Fitting a minibinder to the helices of an O-methyltransferase

A helical surface that mixes oily and charged side chains poses a chemical problem. A binder has to cover the hydrophobic groups closely enough to exclude water, without stranding nearby charges away from both water and a partner. Here that surface belongs to O-methyltransferase 3 from asterid plants, possibly a single domain of it, and the binder is a 66-residue protein with three helices. All structures and binding effects here are computed predictions, not measurements.

Target sequence: MIKQEPSFELLEAEAHIWNQVFIYINSMSLKCVTELGIPEIIHKHGRPMTLTELVDALSGVDIAKADRVCRLMRTVVHSGFFVLEKIESSDDQGYSLTPASRL

Starting binder: DKKEFKNIREYLRDALFVLEMASSSEDEDDGPSSKQIKKFKKILRAALYSKDPKPGLSKAAKRFGF

Predicted complex (target, then binder):
Amino acid sequence: MIKQEPSFELLEAEAHIWNQVFIYINSMSLKCVTELGIPEIIHKHGRPMTLTELVDALSGVDIAKADRVCRLMRTVVHSGFFVLEKIESSDDQGYSLTPASRL
Amino acid sequence: DKKEFKNIREYLRDALFVLEMASSSEDEDDGPSSKQIKKFKKILRAALYSKDPKPGLSKAAKRFGF
Repeated sequence: MIKQEPSFELLEAEAHIWNQVFIYINSMSLKCVTELGIPEIIHKHGRPMTLTELVDALSGVDIAKADRVCRLMRTVVHSGFFVLEKIESSDDQGYSLTPASRL
Repeated sequence: DKKEFKNIREYLRDALFVLEMASSSEDEDDGPSSKQIKKFKKILRAALYSKDPKPGLSKAAKRFGF
């Protein structure tokens, strides 16, 4: 096949590869949060849990820096395992489990 | 309401970070997941450092909420 502008078939093939990449990232991000115990931490918290509260609960873990936890949680919120909810009477937001992530 | 990521590149940076975390937490087993992680990290890096937009990436990103 001569290298030119992408054909419809090449575009669909690339899109399919990226779909597989995104599915894999969703699975790996869920694995990471589960290994850290994050679903249990949030479940026991009983309310939407802010990033600061989550980082504090993870103190003593190598990745317990706010930036690292923030990046991880953004991916699992995007994938639908967690949701970021507005906290009543505050401008803050907190993480909650979705039904898909309950054990 | 508000999107978690502004654009697909922001997501790809965080995804690469997640794969870095996953590979450092893997056992030293030379299993299929270790090889697959290395493959996907390479794909993500290529997309992040490319000057040309990837039309197939843009198409897939719409399905993922971008």

At the outset, the binder's first helix runs past target Ile25, Met28, Arg71 and Arg74. Its second lies against target Trp18, Val21 and Tyr24, and its third covers Trp18 and Phe22. Each candidate is made from, and compared with, the best design so far, called the working design.

The first candidate combines Val18Gln, Glu26Asp, Phe40Leu and Lys54Arg, and is predicted to reduce binding sharply. Binder Val18 normally sits against target Met28, Ser29 and Thr75, while binder Phe40 covers Val21 and Tyr24. Burying a polar amide and removing a ring could both be costly, but the variant has no reliable modelled placement to confirm either.

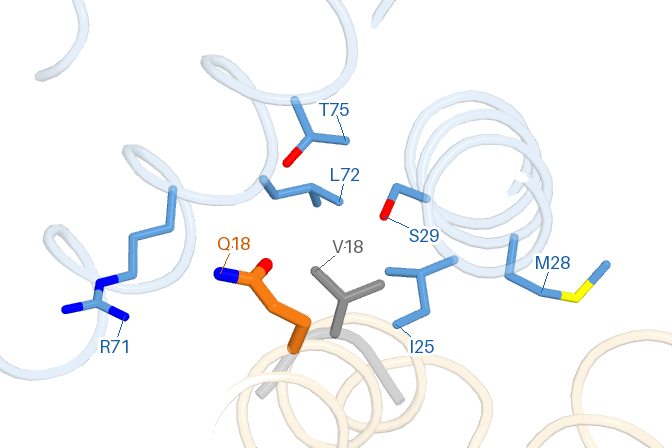
Val18Gln, with the old side chain gray, the new one orange, and target residues including Met28, Ser29 and Thr75 blue. Dashes in these pictures mark polar contacts in a single prediction; the text follows the consensus of the predictions, so the two can differ.

With Glu4Ile, Ile8Gly, Tyr11Leu and Glu26Val, the binder is expected to hold less strongly than the working design. Its position 8 leaves target Phe22, and its Leu11 keeps Phe22 but misses Ile25 and His78, which tyrosine reaches. The salt bridge from binder Glu26 to target Lys31 also disappears. Any of these losses could contribute.

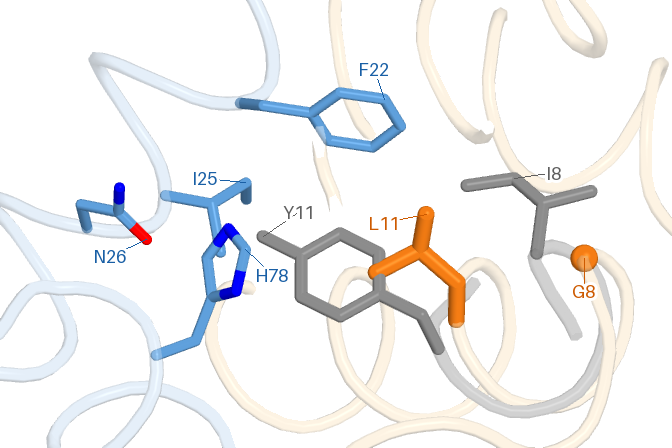
Tyr11Leu and Ile8Gly beside target Phe22, Ile25, Asn26 and His78.

Asp1Ser, at the binder's amino terminus, gives the stronger predicted binder and becomes the working design. Neither side chain makes lasting contact with the target, and binder Ala60 loses its packing against target Trp18. The contacts do not explain the gain.

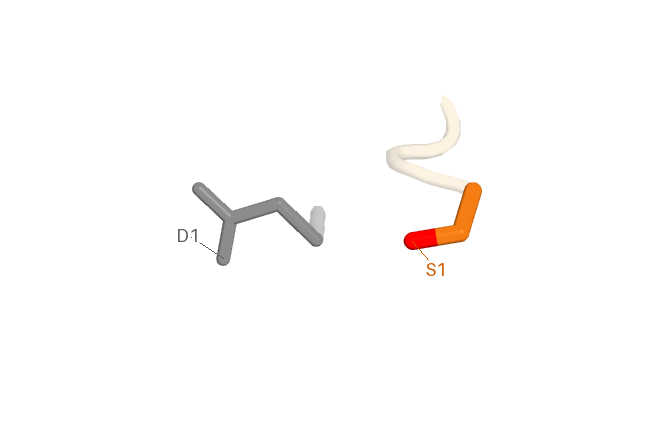
Asp1Ser, with the old binder laid onto the new pose and no target residue near enough to draw.

For Glu4Leu, Ala22Gly, Ile43Glu and Phe64Tyr, the computed verdict is strongly unfavorable. Binder Tyr64 retains the contacts with target Phe22 and His78, but Glu43 only grazes target Trp18, where isoleucine packs. Binder Phe5 also comes away from target Arg74, Thr75 and His78. A charge beside the tryptophan and a helix-loosening glycine are both plausible causes.

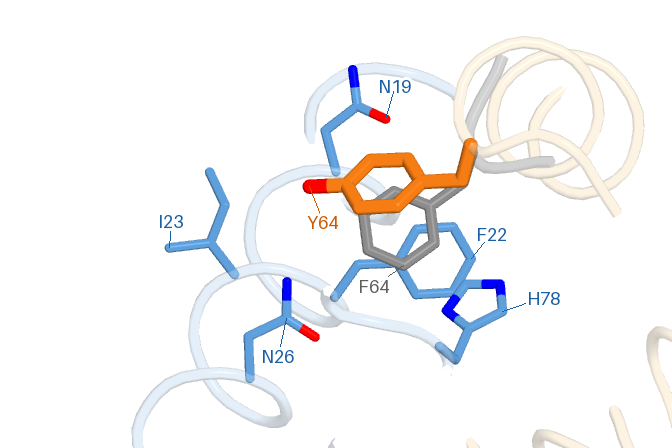
Phe64Tyr among target residues including Phe22, Asn26 and His78.

Together, Phe5Ile, Phe40Ala, Leu57Ala and Phe64Leu hurt predicted binding badly. These substitutions shrink side chains on all three helices, where the originals meet target Trp18, Phe22, Tyr24 and His78, among others. Lost hydrophobic coverage is a reasonable guess, though no dependable complex emerges to inspect.

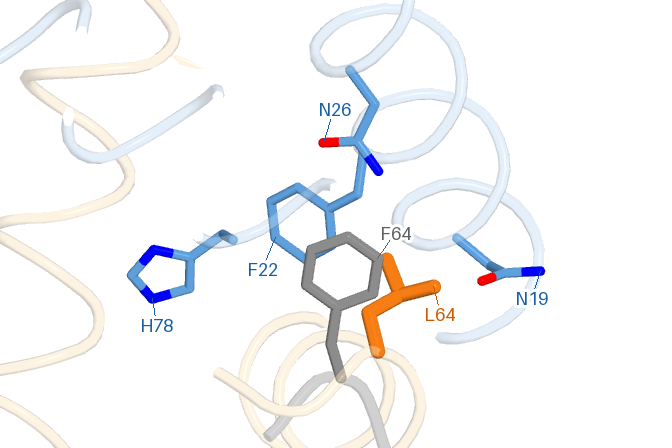
Phe64Leu near target Asn19, Phe22, Asn26 and His78.

Leu44Val is predicted to leave binding about unchanged, and is not kept. The shorter side chain on the second helix holds target Trp18 but gives up Ile25. Binder Leu19 picks up that isoleucine and binder Leu12 reaches the tryptophan, which may compensate.

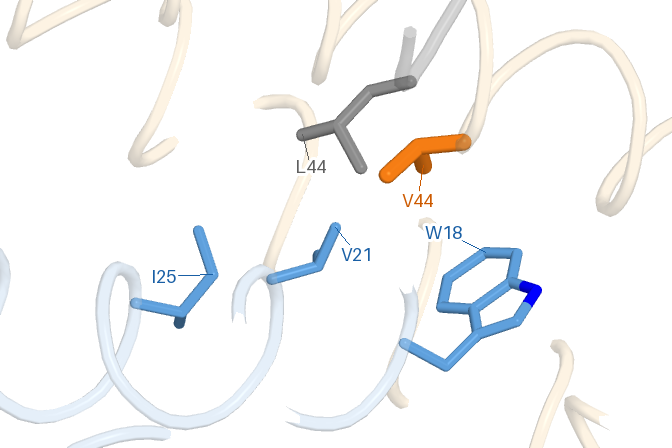
Leu44Val facing target Trp18, Val21 and Ile25.

The Ser25Met candidate is modelled as binding more strongly than the working design. Serine, at the end of the first helix, has no persistent partner, whereas methionine reaches target Cys32, Glu35, Leu36 and Ile63. Its long, flexible, nonpolar chain probably covers surface that serine leaves open. The substitution carries forward.

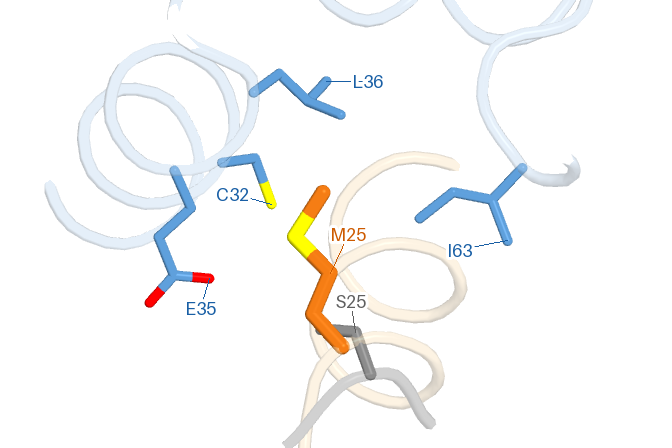
Ser25Met with target Cys32, Glu35, Leu36 and Ile63.

Built on that design, Asp14His is the weaker predicted binder. Binder Asp14 forms salt bridges with target Arg71 and Arg74. Histidine touches both and hydrogen bonds to Arg74, but it is mostly uncharged, suggesting that contact alone cannot replace a negative charge here.

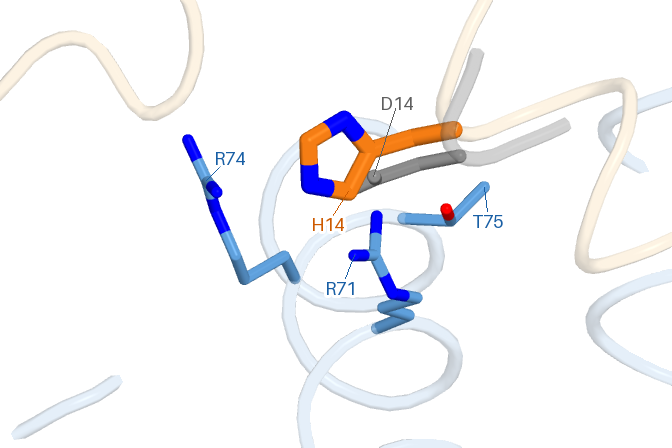
Asp14His beside target Arg71, Arg74 and Thr75.

The prediction for Glu4Gln, Leu44Lys, Ala61Gly and Phe64Trp is heavily unfavorable. Lysine brings charge to a position facing target Trp18 and Ile25, tryptophan adds bulk by target Phe22 and Asn26, and glycine may loosen the third helix. The variant cannot be placed with confidence, so the cause stays open.

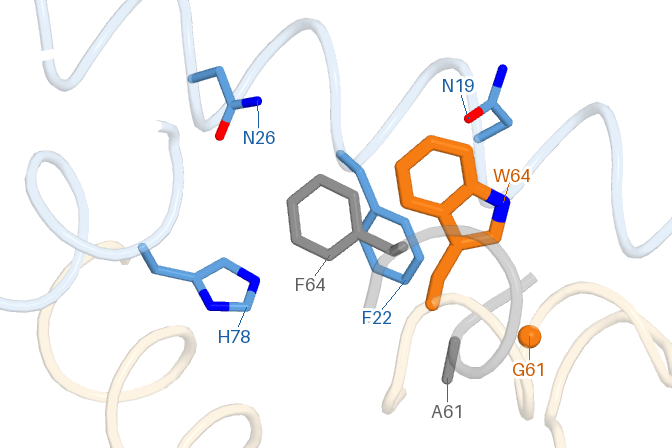
Phe64Trp and Ala61Gly laid onto the earlier design's pose, near target Asn19, Phe22, Asn26 and His78.

Ile37Val hurts modelled binding. On the second helix, isoleucine rests against target Met28, while the smaller valine meets Tyr24 instead. Farther off, binder Phe5 loses target Arg74 and His78, and binder Ile8 loses Phe22, so a small trim may alter how the helices settle.

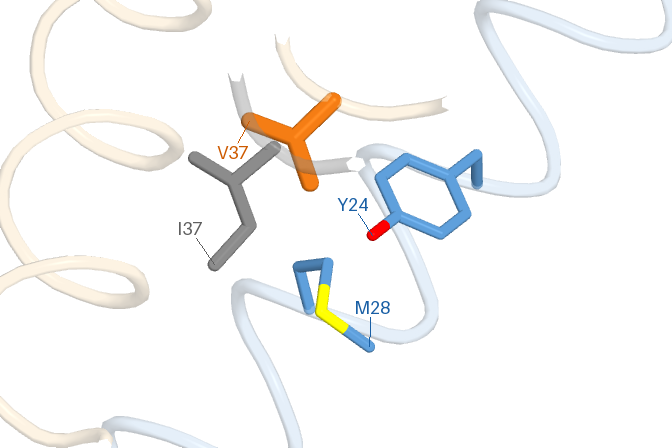
Ile37Val next to target Tyr24 and Met28.

Tyr11Phe is predicted to reduce binding. Without its hydroxyl, the binder's ring still meets target Phe22 and Ile25 but loses His78, and the whole binder shifts. The earlier leucine also misses His78, which suggests that tyrosine's polar tip helps seat the first helix.

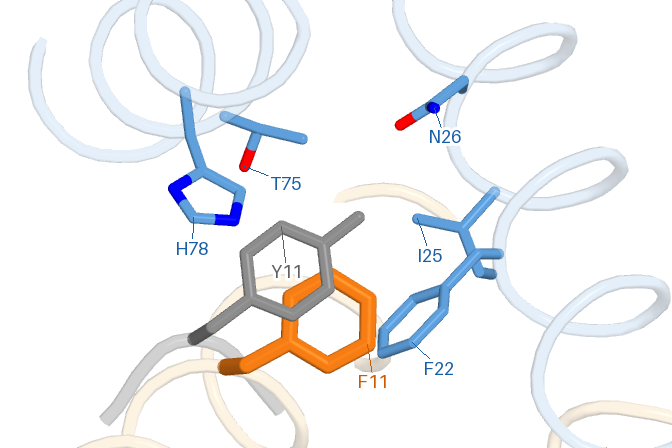
Tyr11Phe among target residues including Phe22, Ile25 and His78.

The Leu19Tyr candidate is expected to bind far less strongly than the working design. Binder Leu19 spans target Tyr24 and Met28, but tyrosine keeps only Tyr24. A rigid ring with a polar end apparently fits this hydrophobic spot poorly.

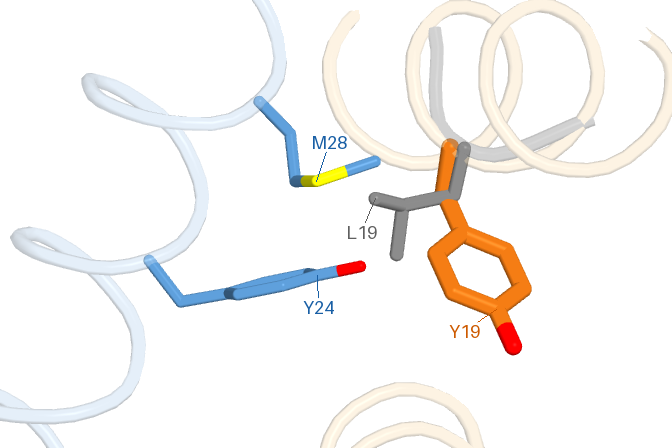
Leu19Tyr beside target Tyr24 and Met28.

Phe66Gln yields the weaker binder in the prediction. The binder's terminal phenylalanine lies against target His78, whereas glutamine finds no steady partner, and binder Phe5 and Ile8 lose contacts too. The ring may help hold the tail against the target.

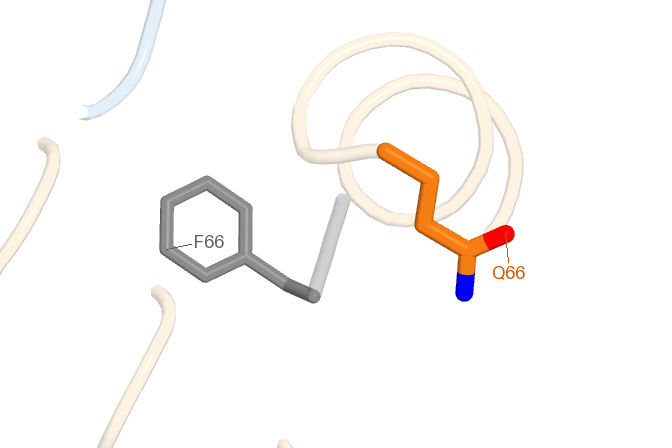
Phe66Gln, with the old binder laid onto the new pose and no target residue within drawing range.

For Phe17Leu with Arg63Gln, the computed verdict is neutral, and the working design stands. Binder Leu17 keeps target Arg71 and adds Arg68, while position 63 trades a salt bridge with target Glu12 for a hydrogen bond to Asn19. The changes may each matter little, or may cancel.

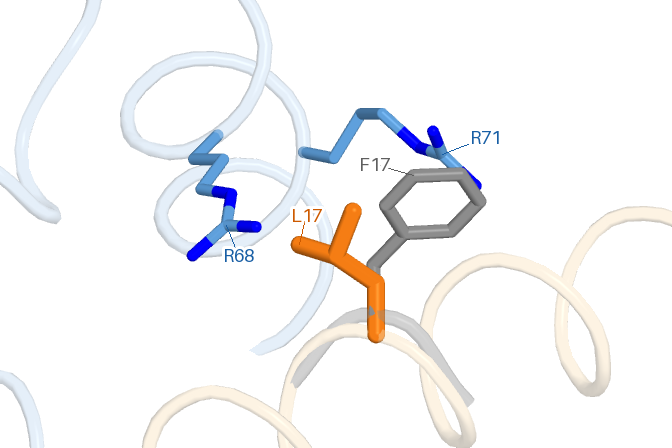
Phe17Leu alongside target Arg68 and Arg71.

Leu44Trp greatly hurts predicted binding. Tryptophan keeps target Trp18 and Ile25 and adds Val21, but binder Phe40 loses that same valine and binder Gln36 loses target Tyr24. Since a smaller residue is tolerated at position 44, the large ring probably crowds its neighbors.

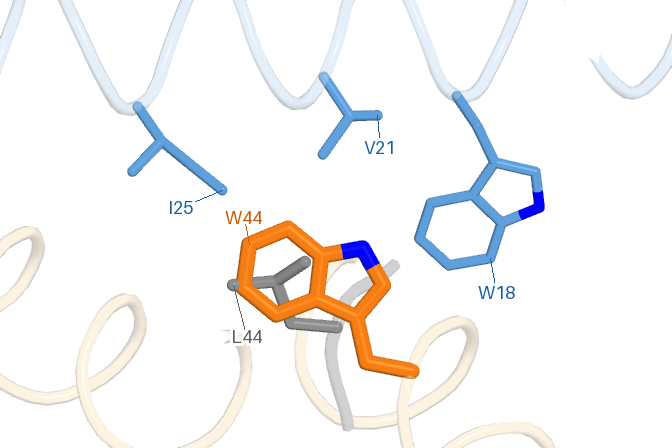
Leu44Trp facing target Trp18, Val21 and Ile25.

Phe17Val, Ser24Glu, Gln36Arg and Ala47Gly are together predicted to enhance binding, and all four carry forward. Where serine only brushes target Ile63, binder Glu24 packs against it and forms a salt bridge with Arg68. Binder Val17 adds target Arg68 to Arg71, binder Arg36 keeps Tyr24, and binder Gly47 largely releases Trp18. The new charge pair is an appealing explanation, but it is not tested alone.

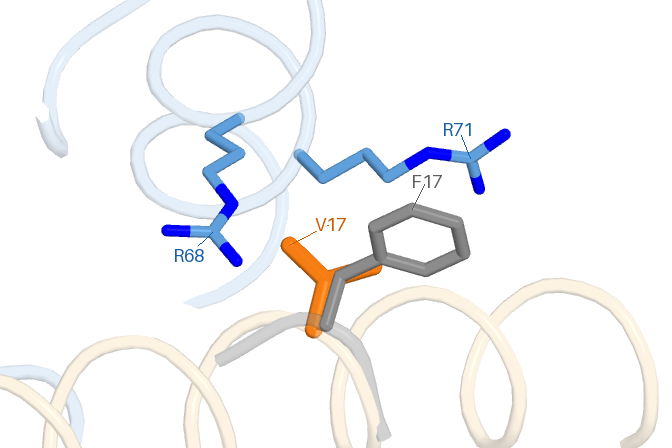
Phe17Val alongside target Arg68 and Arg71.

With Asp14Leu and Glu24Met, modelled binding is weaker than in the working design. The new side chains still lie against target Arg68, Arg71 and Arg74, but their salt bridges are gone and the binder shifts. As with histidine at position 14, the likely cost is the missing negative charge.

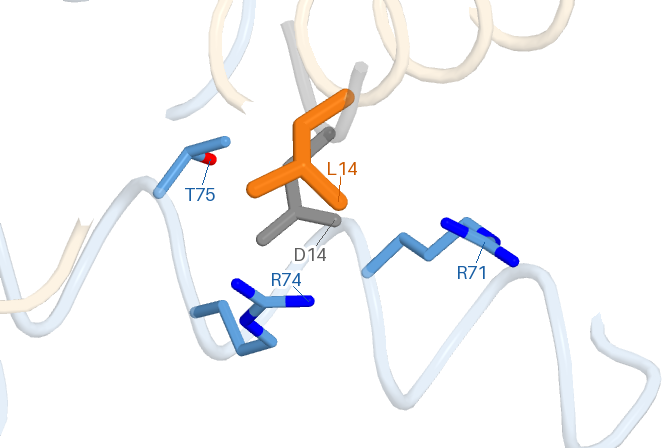
Asp14Leu beside target Arg71, Arg74 and Thr75.

Pro55Arg with Ser58Ile gives the stronger predicted binder, and both are kept. Binder Ile58 packs against target Glu14 and Ile17, where serine has no steady contact, and binder Lys54 and Leu57 gain target Trp18 and Val21, respectively. Binder Arg55 has no lasting partner, though replacing proline could alter the third helix, so either substitution may contribute.

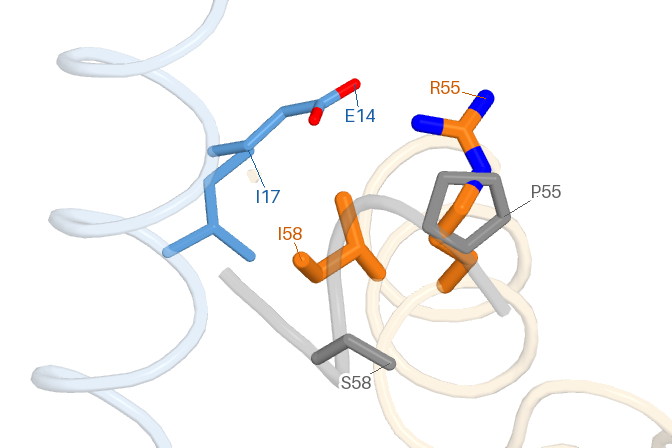
Ser58Ile and Pro55Arg near target Glu14 and Ile17, with the old binder laid onto the new pose.

That candidate is the best overall, with a confidently modelled interface and far better predicted binding than the start. It carries Asp1Ser, Phe17Val, Ser24Glu, Ser25Met, Gln36Arg, Ala47Gly, Pro55Arg and Ser58Ile.

Final binder: SKKEFKNIREYLRDALVVLEMASEMEDEDDGPSSKRIKKFKKILRAGLYSKDPKRGLIKAAKRFGF

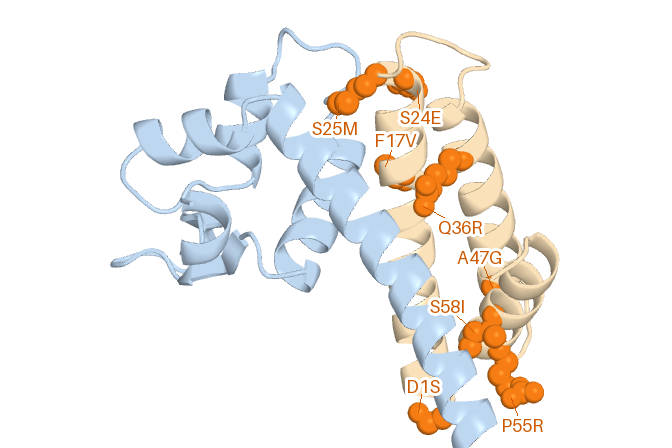
The final complex, with the target pale blue, the binder pale orange, and side chains that differ from the start as orange spheres.

The predictions favor a hydrophobic center bordered by matched charges. On the binder's first helix, that means tyrosine at 11 for target Phe22 and His78, compact aliphatic residues at 18 and 19 around target Met28, and methionine at 25 for target Cys32, Leu36 and Ile63. Acids at binder positions 14 and 24 answer the target's arginines, and another at 26 pairs with Lys31. On the other helices, binder Ile37, Phe40, Leu57 and Ile58 cover the target's stripe from Ile17 to Met28. Phenylalanine is preferred to glutamine at binder position 66, although its partners in the final model are target Ile17 and Gln20.

The predictions disfavor removing those acids, trimming binder Tyr11 or Ile37, and putting large rings at positions 19 or 44. Combinations that place polar groups on the hydrophobic face, or shrink several of its residues at once, also fare badly. What they favor is preserving the central fit while extending side chains at the edges toward target surface that is still uncovered.